The target is Coenzyme Q-binding protein COQ10 START domain-containing protein.

Target sequence: MLLFVRCVTMENAMPQISRTALVPYSAEQMYQLVNDVKSYPQFIPGCTGSRVLESGPTQMTAAVDVSKAGISKTFTTRNTLTSNQSILMHLVDGPFKKLMGGWKFTPLSADACRIEFHLDFEFTNKLIELAFGRIFKELASNMVQAFTTRAKEVYSVA

Starting nanobody, numbered sequentially along the chain: QVQLVETGGGLVQAGGSLRLSCAASGRGVNTAIMAWFRQAPGTEREFVALISRGGSTEYADSVKGRFVISRDNDKNMAYLQMNSLKSEDTAIYYCGALIFYYDDSRGQLDFTVYWGQGTQVTVSS

Folding the sequences together gives this model.
């Protein structure tokens, strides 16, 4: 059996955060929602700002502000985009030694998909972890639910 | 600007003691979480001890019971009393400070970590 480090999904690593949901929205709908980074502050708890710094058909650089109790921190990722299939995130700048992860969108039908979120990270040091760790872990753990809830708002007009 | 200056390093025999001092100056240092880290050649900088603004402490397992961190908020000083020193305690010791600041562009608090230049501690057998 051949192991491909770059081709192994983040599910085969031991990521700190791993979340999955089945949703009654297409892979295209969920990809577009997740890739719309500038809208994140409207619905992601703990996200108070976002900016797209660079954008292209296969990549995007984005900065996200994470805040709780009046304390905030910014981190920046370079995202590798595979339209309607995946968004892979790599750290550019932030309070981490490493941050890597992303989203995978697997069609179940024309109007349903499985979404997966995986994240592996290590804070720069113990002081940073003390100040920021709980806030970031809560945000990251709730990402799938935030997007599932948002999809109901955007795609299910009553 | 924030500056941290470590003093008190030196050469000491195994089983001996040293006391390190960190003088902090600059905006926000009176609210800082103060810490000591150390780095031996060929290793990453590792956590040793921290003390919160309110006096709560945390220690790395390797130093627990031997090292005591303390602070003097009136003088903006942090101290590391190192007892029962071992050869594996040989390292450059860095004072670190986590300081909150107001980010005018976002209208919120942010934080940054400042480091001193380090002081050498050498424990001989």
């Amino acid at each position: 059996m051949l192991l491909f480090v770059r081709c192994v999904t983040m599910e085969n690593a031991m990521p700190q955060i791993s979340r999955t949901a089945l949703v009654p929205y297409s892979a295209e709908q969920m990809y577009q929602l997740v890739n719309d980074v500038k809208s994140y502050p409207q619905f992601i708890p703990g996200c108070t700002g976002s900016r797209v710094l660079e954008s292209g058909p296969t990549q995007m650089t984005a900065a996200v502000d994470v805040s709780k109790a009046g304390i905030s921190k910014t981190f920046t990722t370079r995202n590798t985009l595979t339209s309607n299939q995946s968004i892979l995130m790599h750290l550019v700048d932030g309070p981490f030694k490493k941050l890597m992860g992303g989203w995978k969108f697997t069609p179940l039908s024309a109007d349903a998909c499985r979404i997966e979120f995986h994240l592996d990270f290590e804070f720069t040091n113990k002081l940073i972890e003390l100040a920021f760790g709980r806030i970031f872990k809560e945000l990251a753990s709730n990402m799938v639910q935030a997007f599932t809830t948002r999809a109901k708002e955007v795609y299910s007009v009553a | 600007q924030v500056q941290l200056v470590e003093t008190g390093g030196g050469l000491v025999q195994a089983g001996g003691s040293l006391r390190l001092s960190c003088a902090a100056s600059g905006r926000g240092v009176n609210t800082a979480i103060m810490a000591w880290f150390r780095q031996a050649p060929g290793t990453e900088r590792e956590f040793v001890a921290l003390i919160s603004r309110g006096g709560s402490t945390e220690y790395a397992d390797s130093v627990k019971g031997r090292f005591v961190i303390s602070r003097d908020n009136d003088k903006n000083m942090a101290y590391l009393q190192m007892n029962s020193l071992k050869s594996e305690d040989t390292a450059i010791y860095y004072c670190g400070a986590l300081i909150f600041y107001y980010d005018d562009s976002r209208g919120q608090l942010d934080f940054t970590v400042y480091w001193g230049q380090g002081t050498q501690v050498t424990v001989s057998s």

All structures and binding changes here are a model's predictions, not measurements.

## Step 1: F100Y

The CDR3 swap F100Y left predicted affinity essentially unchanged. Both rings rested against target I71, and the added hydroxyl found no steady partner. The starting design remained the baseline.

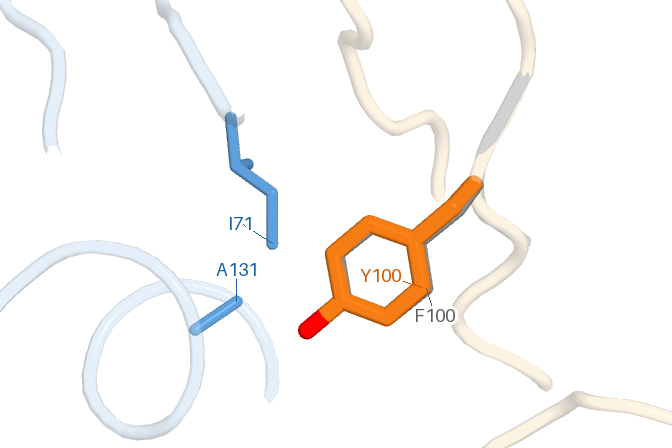
F100Y beside target I71 and A131, with the old side chain gray, the new one orange and target residues blue. These views use one predicted model apiece and draw its polar contacts as dashes; the discussion ignores those that don't recur across predictions.

## Step 2: F111L

With F111L in CDR3, predicted affinity fell sharply. F111 had nestled among target K73, I128, A131 and F132, and formed a backbone hydrogen bond with K73. The variant could not be placed reliably. Leucine is hydrophobic too, but probably too small to fill this space between strand and helix.

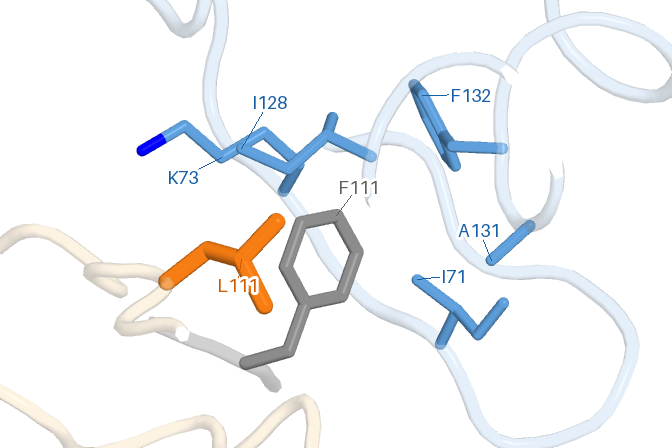
F111L with target I71, K73, I128, A131 and F132.

## Step 3: L109E

L109E, also in CDR3, caused a large decrease in predicted affinity. L109 had covered target I71 while its backbone paired with those of target G70 and S72. No dependable binding mode emerged with glutamate, whose charge is likely costly beside a hydrophobic side chain.

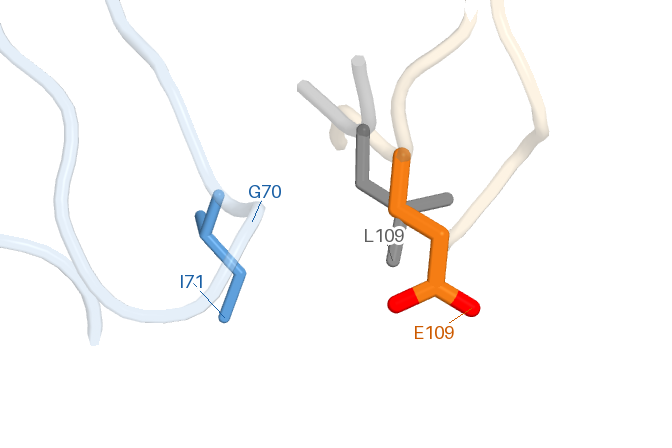
L109E near target G70 and I71, with the variant laid onto the earlier pose.

## Step 4: E58R/Q108R

Predicted affinity dropped steeply with E58R/Q108R. In CDR2, E58 had formed a salt bridge with target K126, while Q108 in CDR3 had hydrogen-bonded to target S72. Putting a positive charge opposite the lysine is a plausible cause, but the variant's placement was uncertain and neither swap was tested alone.

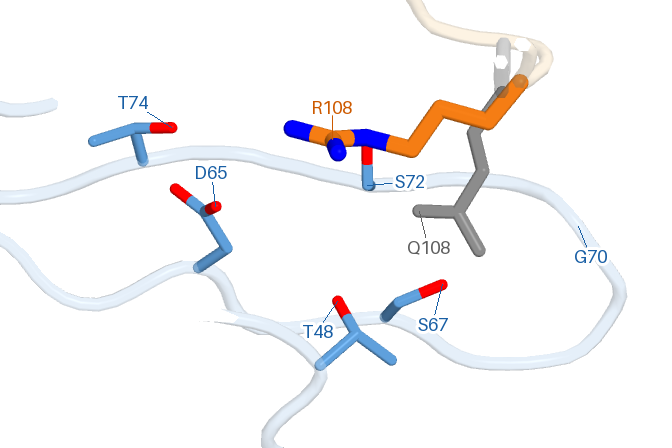
Q108R laid onto the earlier pose, near target S67, S72 and T74.

## Step 5: E58W/L98Y

The pair E58W/L98Y lowered predicted affinity greatly and left the binding mode unresolved. Tryptophan could not reproduce the salt bridge to target K126. In CDR3, L98 had fitted against target L127 and A131, where tyrosine may have crowded the helix. Either swap could have been responsible.

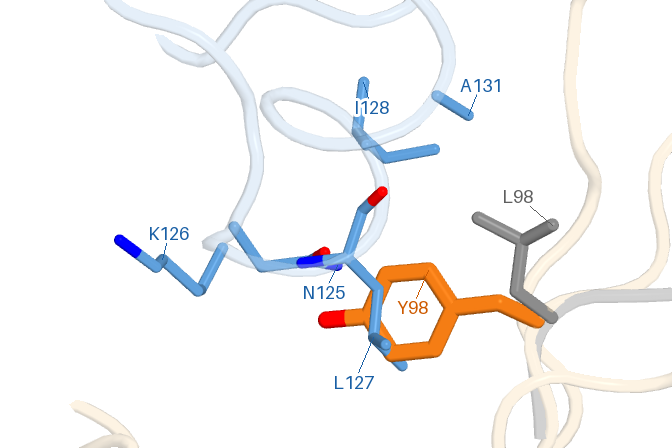
L98Y laid onto the earlier pose, near target L127, I128 and A131.

## Step 6: A35V/Q108L

A35V/Q108L brought a large fall in predicted affinity. The small A35 of CDR1 had touched target L127, perhaps leaving no room for valine, and leucine could not make the side-chain hydrogen bonds available to Q108 near target S72. Without a trustworthy model of the complex, the cause stayed open.

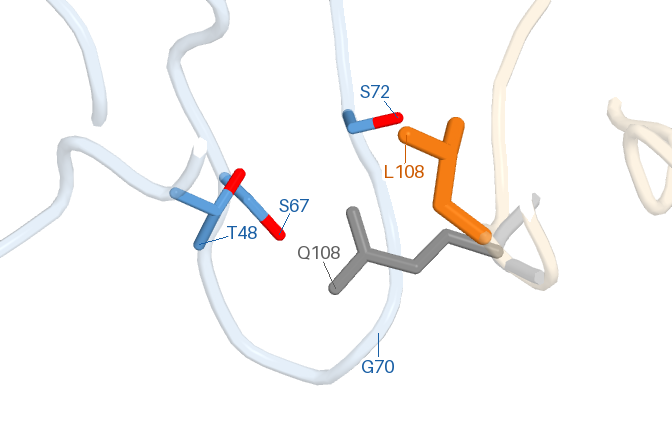
Q108L laid onto the earlier pose, near target S67, G70 and S72.

## Step 7: L109T/F111Y

For L109T/F111Y, predicted affinity decreased sharply, and the nanobody found no convincing position. Threonine offered less nonpolar surface to target I71, while tyrosine added a hydroxyl to the ring lodged by target I128 and F132. Both could plausibly weaken hydrophobic packing, but their effects were not separated.

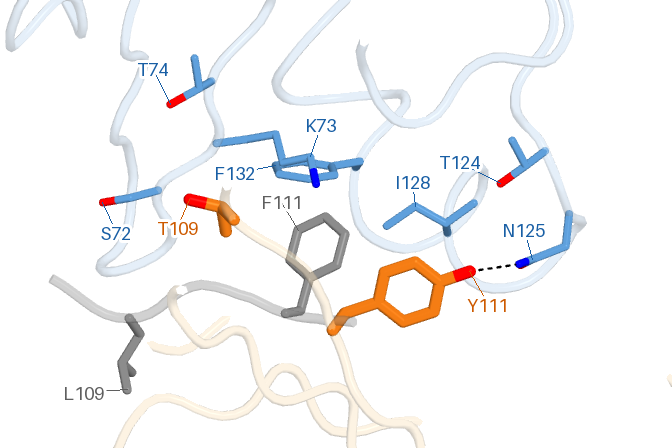
L109T/F111Y, with target residues including S72, K73, I128 and F132.

## Step 8: S52R

Predicted affinity rose with S52R in CDR2. Serine had made no lasting target contact, whereas arginine reached far enough to graze target L130. Binder L50 also gained a contact with target K126. No new salt bridge appeared, so the benefit may have come from extra coverage of the helix. This variant became the baseline.

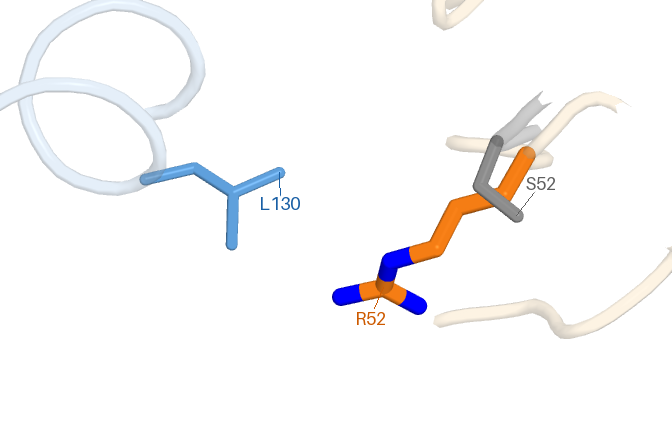
S52R beside target L130.

## Step 9: N30S/L109Y

Adding N30S/L109Y increased predicted affinity. Position 30, in CDR1, stayed clear of the target with either residue. Y109 kept the backbone pairing with target G70 and S72 and the contact with target I71. An additional backbone hydrogen bond from 109 to target S72 disappeared, as did the bond from binder R106 to target T74.

A broad ring may cover the isoleucine better, but the contacts did not clearly explain the gain, and neither swap was isolated. Both joined S52R in the baseline.

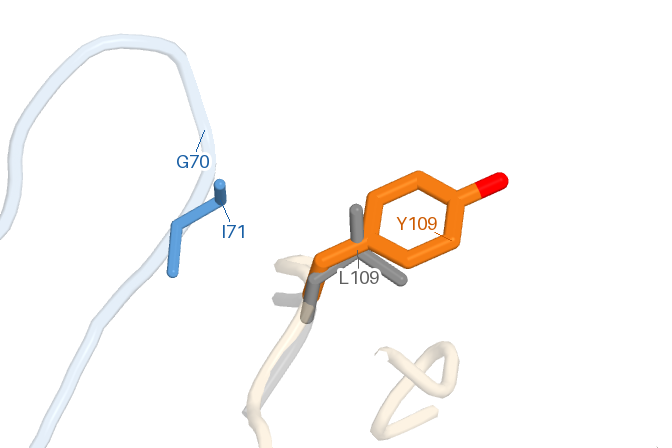
L109Y with target G70 and I71.

## Step 10: Q108V

Q108V raised predicted affinity. In the baseline, Q108 hydrogen-bonded to target S67 and S72. Valine gave up those bonds and simply lay against S72, so they were evidently dispensable. Its compact, β-branched side chain favors an extended backbone and may have steadied the neighboring pairing with the target strand. The swap was carried forward.

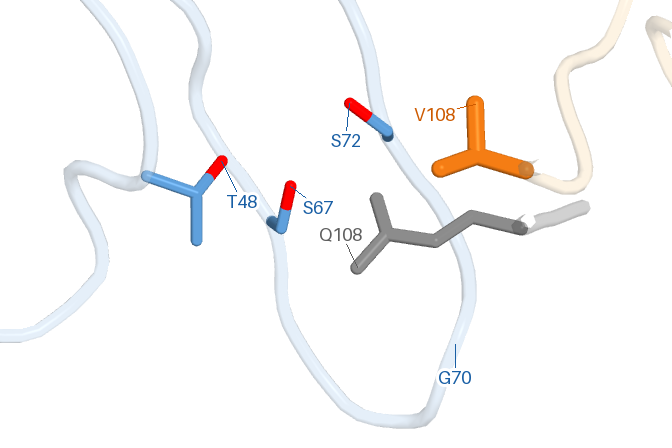
Q108V near target T48, S67, G70 and S72.

## Step 11: F100Y/Y101W

Predicted affinity held about level with F100Y/Y101W in CDR3. Y100 met target I71 and A131 just as F100 did, and neither residue at 101 engaged the target consistently. As in step 1, the hydroxyl seemed tolerated but unused. The baseline was unchanged.

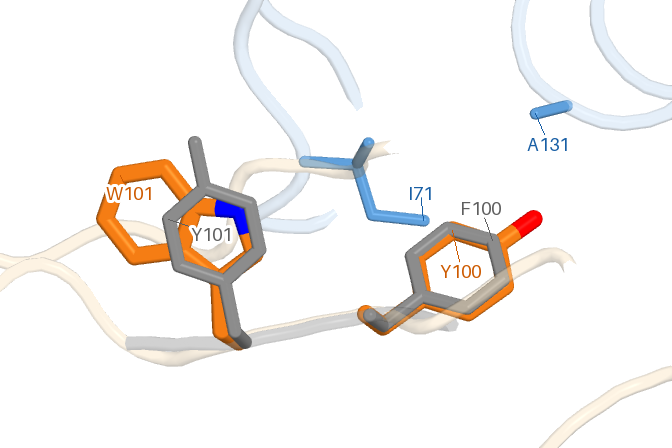
F100Y/Y101W with target I71 and A131.

## Step 12: V108W

With V108W, predicted affinity decreased. Tryptophan contacted target S72, as valine had, but gained no other partner for its bulk. The contacts gave no clear cause, though the result fitted a preference for a compact residue here. Valine stayed.

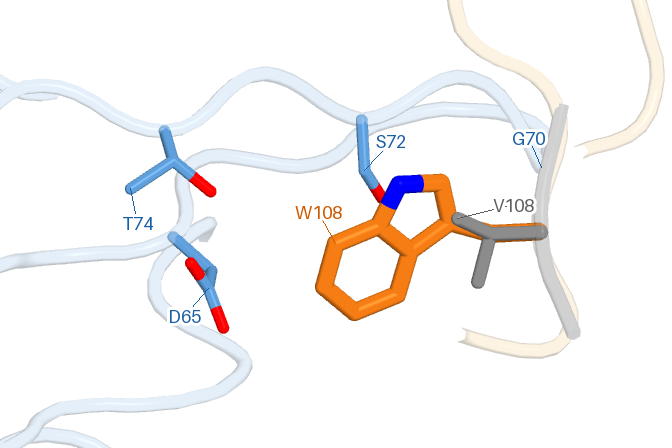
V108W near target D65, G70, S72 and T74.

## Step 13: F100S/V108I

F100S/V108I reduced predicted affinity. Serine only brushed target I71, where the ring had covered both I71 and A131, and I108 met target T74 instead of S72.

The whole nanobody shifted. Its I33 moved from target L130 to I71 and A131, and its F47 picked up L130. Binder F37 lost target N125, and binder E44 lost its salt bridge to target K97. The gap left by the ring may have prompted this rearrangement, although V108I could have contributed. Neither swap was kept.

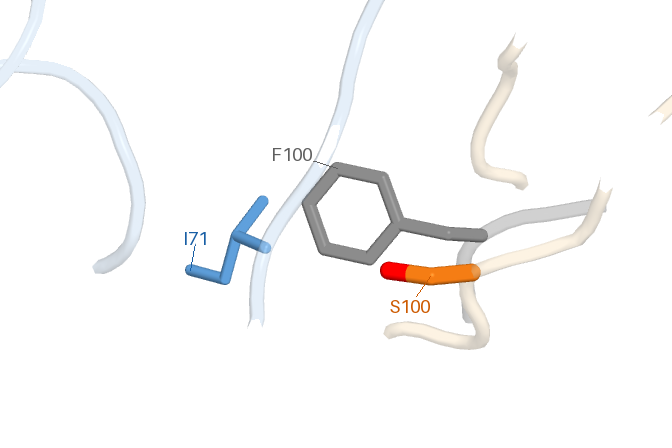
F100S beside target I71, with the old binder laid onto the new pose.

## Step 14: T112D

The CDR3 swap T112D made little difference to predicted affinity. Although position 112 lay between the binder's interface residues F111 and V113, neither threonine nor aspartate had a stable target contact, which probably explains the tolerance for charge. The baseline kept threonine.

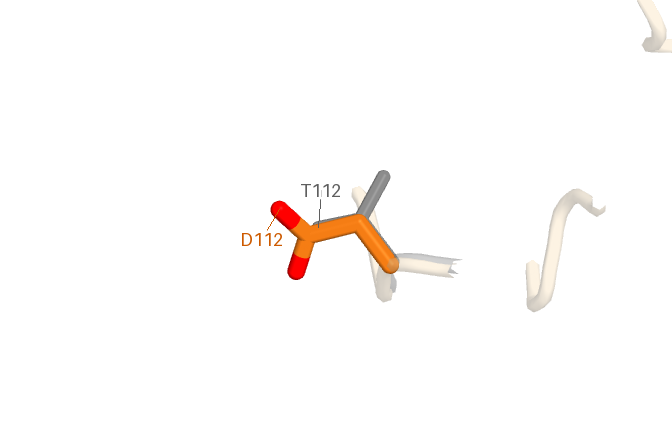
T112D, with no target residue close enough to be drawn.

## Step 15: A97E/D110G

Predicted affinity fell a long way with A97E/D110G in CDR3. Glycine removed the salt bridge from D110 to target K73 and made only a glancing contact with target S72. E97, like alanine before it, just skimmed target L127, but now brought a charge near that hydrophobic residue. Binder I33 also lost target L130. The missing bridge, a looser loop or the misplaced charge could each have mattered, and the pair was dropped.

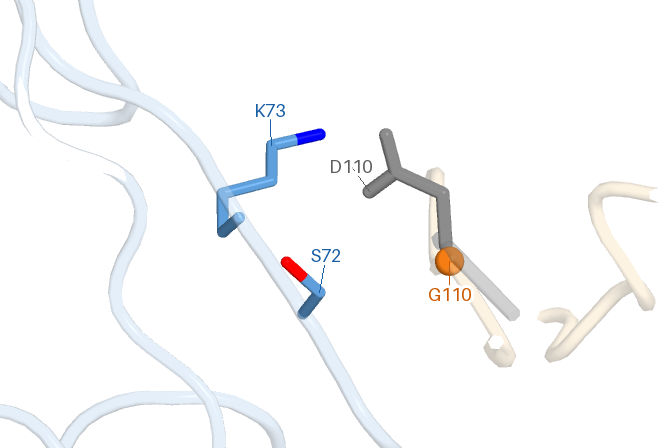
D110G with target S72 and K73.

## Step 16: F111L

On the current baseline, F111L again produced a large decrease in predicted affinity. F111 had contacted target I71 as well as K73, I128, A131 and F132, and leucine once more left the complex poorly defined. The accumulated gains did not make up for losing the ring.

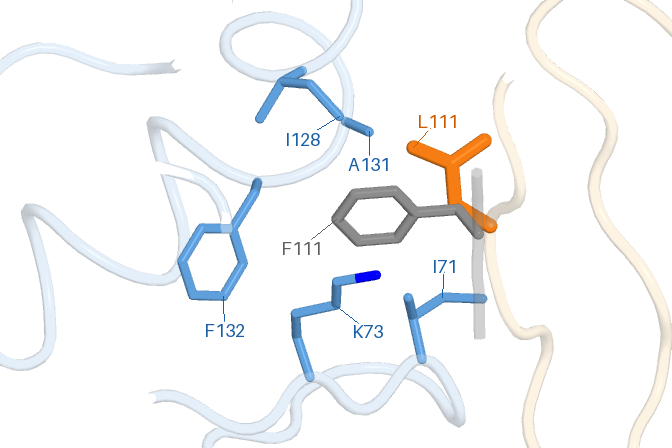
F111L laid onto the earlier pose, with target I71, K73, I128, A131 and F132.

## The final design

The best design was the baseline from step 10, N30S/S52R/Q108V/L109Y. Its predicted affinity was far above that of the start, and its modelled interface was moderately confident.

Final sequence: QVQLVETGGGLVQAGGSLRLSCAASGRGVSTAIMAWFRQAPGTEREFVALIRRGGSTEYADSVKGRFVISRDNDKNMAYLQMNSLKSEDTAIYYCGALIFYYDDSRGVYDFTVYWGQGTQVTVSS

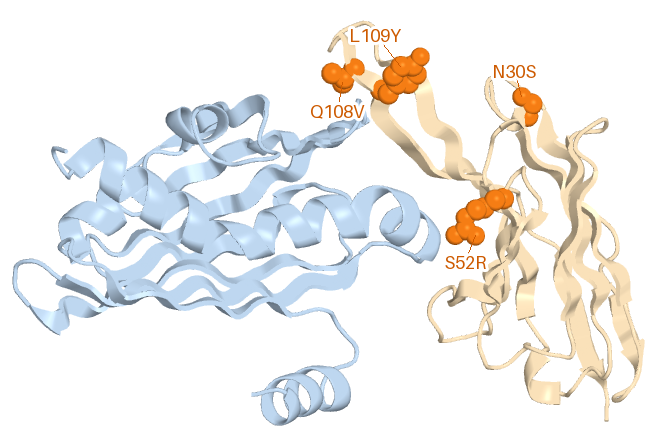
The final complex, with the target pale blue, the binder pale orange and the side chains that differ from the start as orange spheres.

## What the target wants

The predictions favor a binder that pairs its CDR3 backbone with target G70 to K73 and covers the hydrophobic face of the helix from target L127 to F132. The clearest requirement is phenylalanine at binder 111, between those two elements, since leucine sharply lowered predicted affinity in both backgrounds. Around it, they favor compact valine at 108, a large uncharged residue such as tyrosine at 109, and phenylalanine or tyrosine at 100, with the latter two positions covering target I71.

Along the helix, the best model has binder A35, F37, L98 and V113 around target L127, F47 and L50 against target K126, and I33 and R52 against target L130. Of these, only R52 was shown by a single swap to raise predicted affinity.

Acidic residues suit the target's lysines: binder E58 pairs with K126, D110 with K73, and E44 with K97, though E44 also lies near the like-charged target E122. Every variant replacing E58 or D110 fell sharply in predicted affinity, but each carried a second swap.

The predictions argue against negative charge at binder 109 and tryptophan at 108, and more tentatively against shrinking 100 or enlarging 35 and 98. Swaps at 101 and 112, which lacked steady target contacts, offered no predicted gain.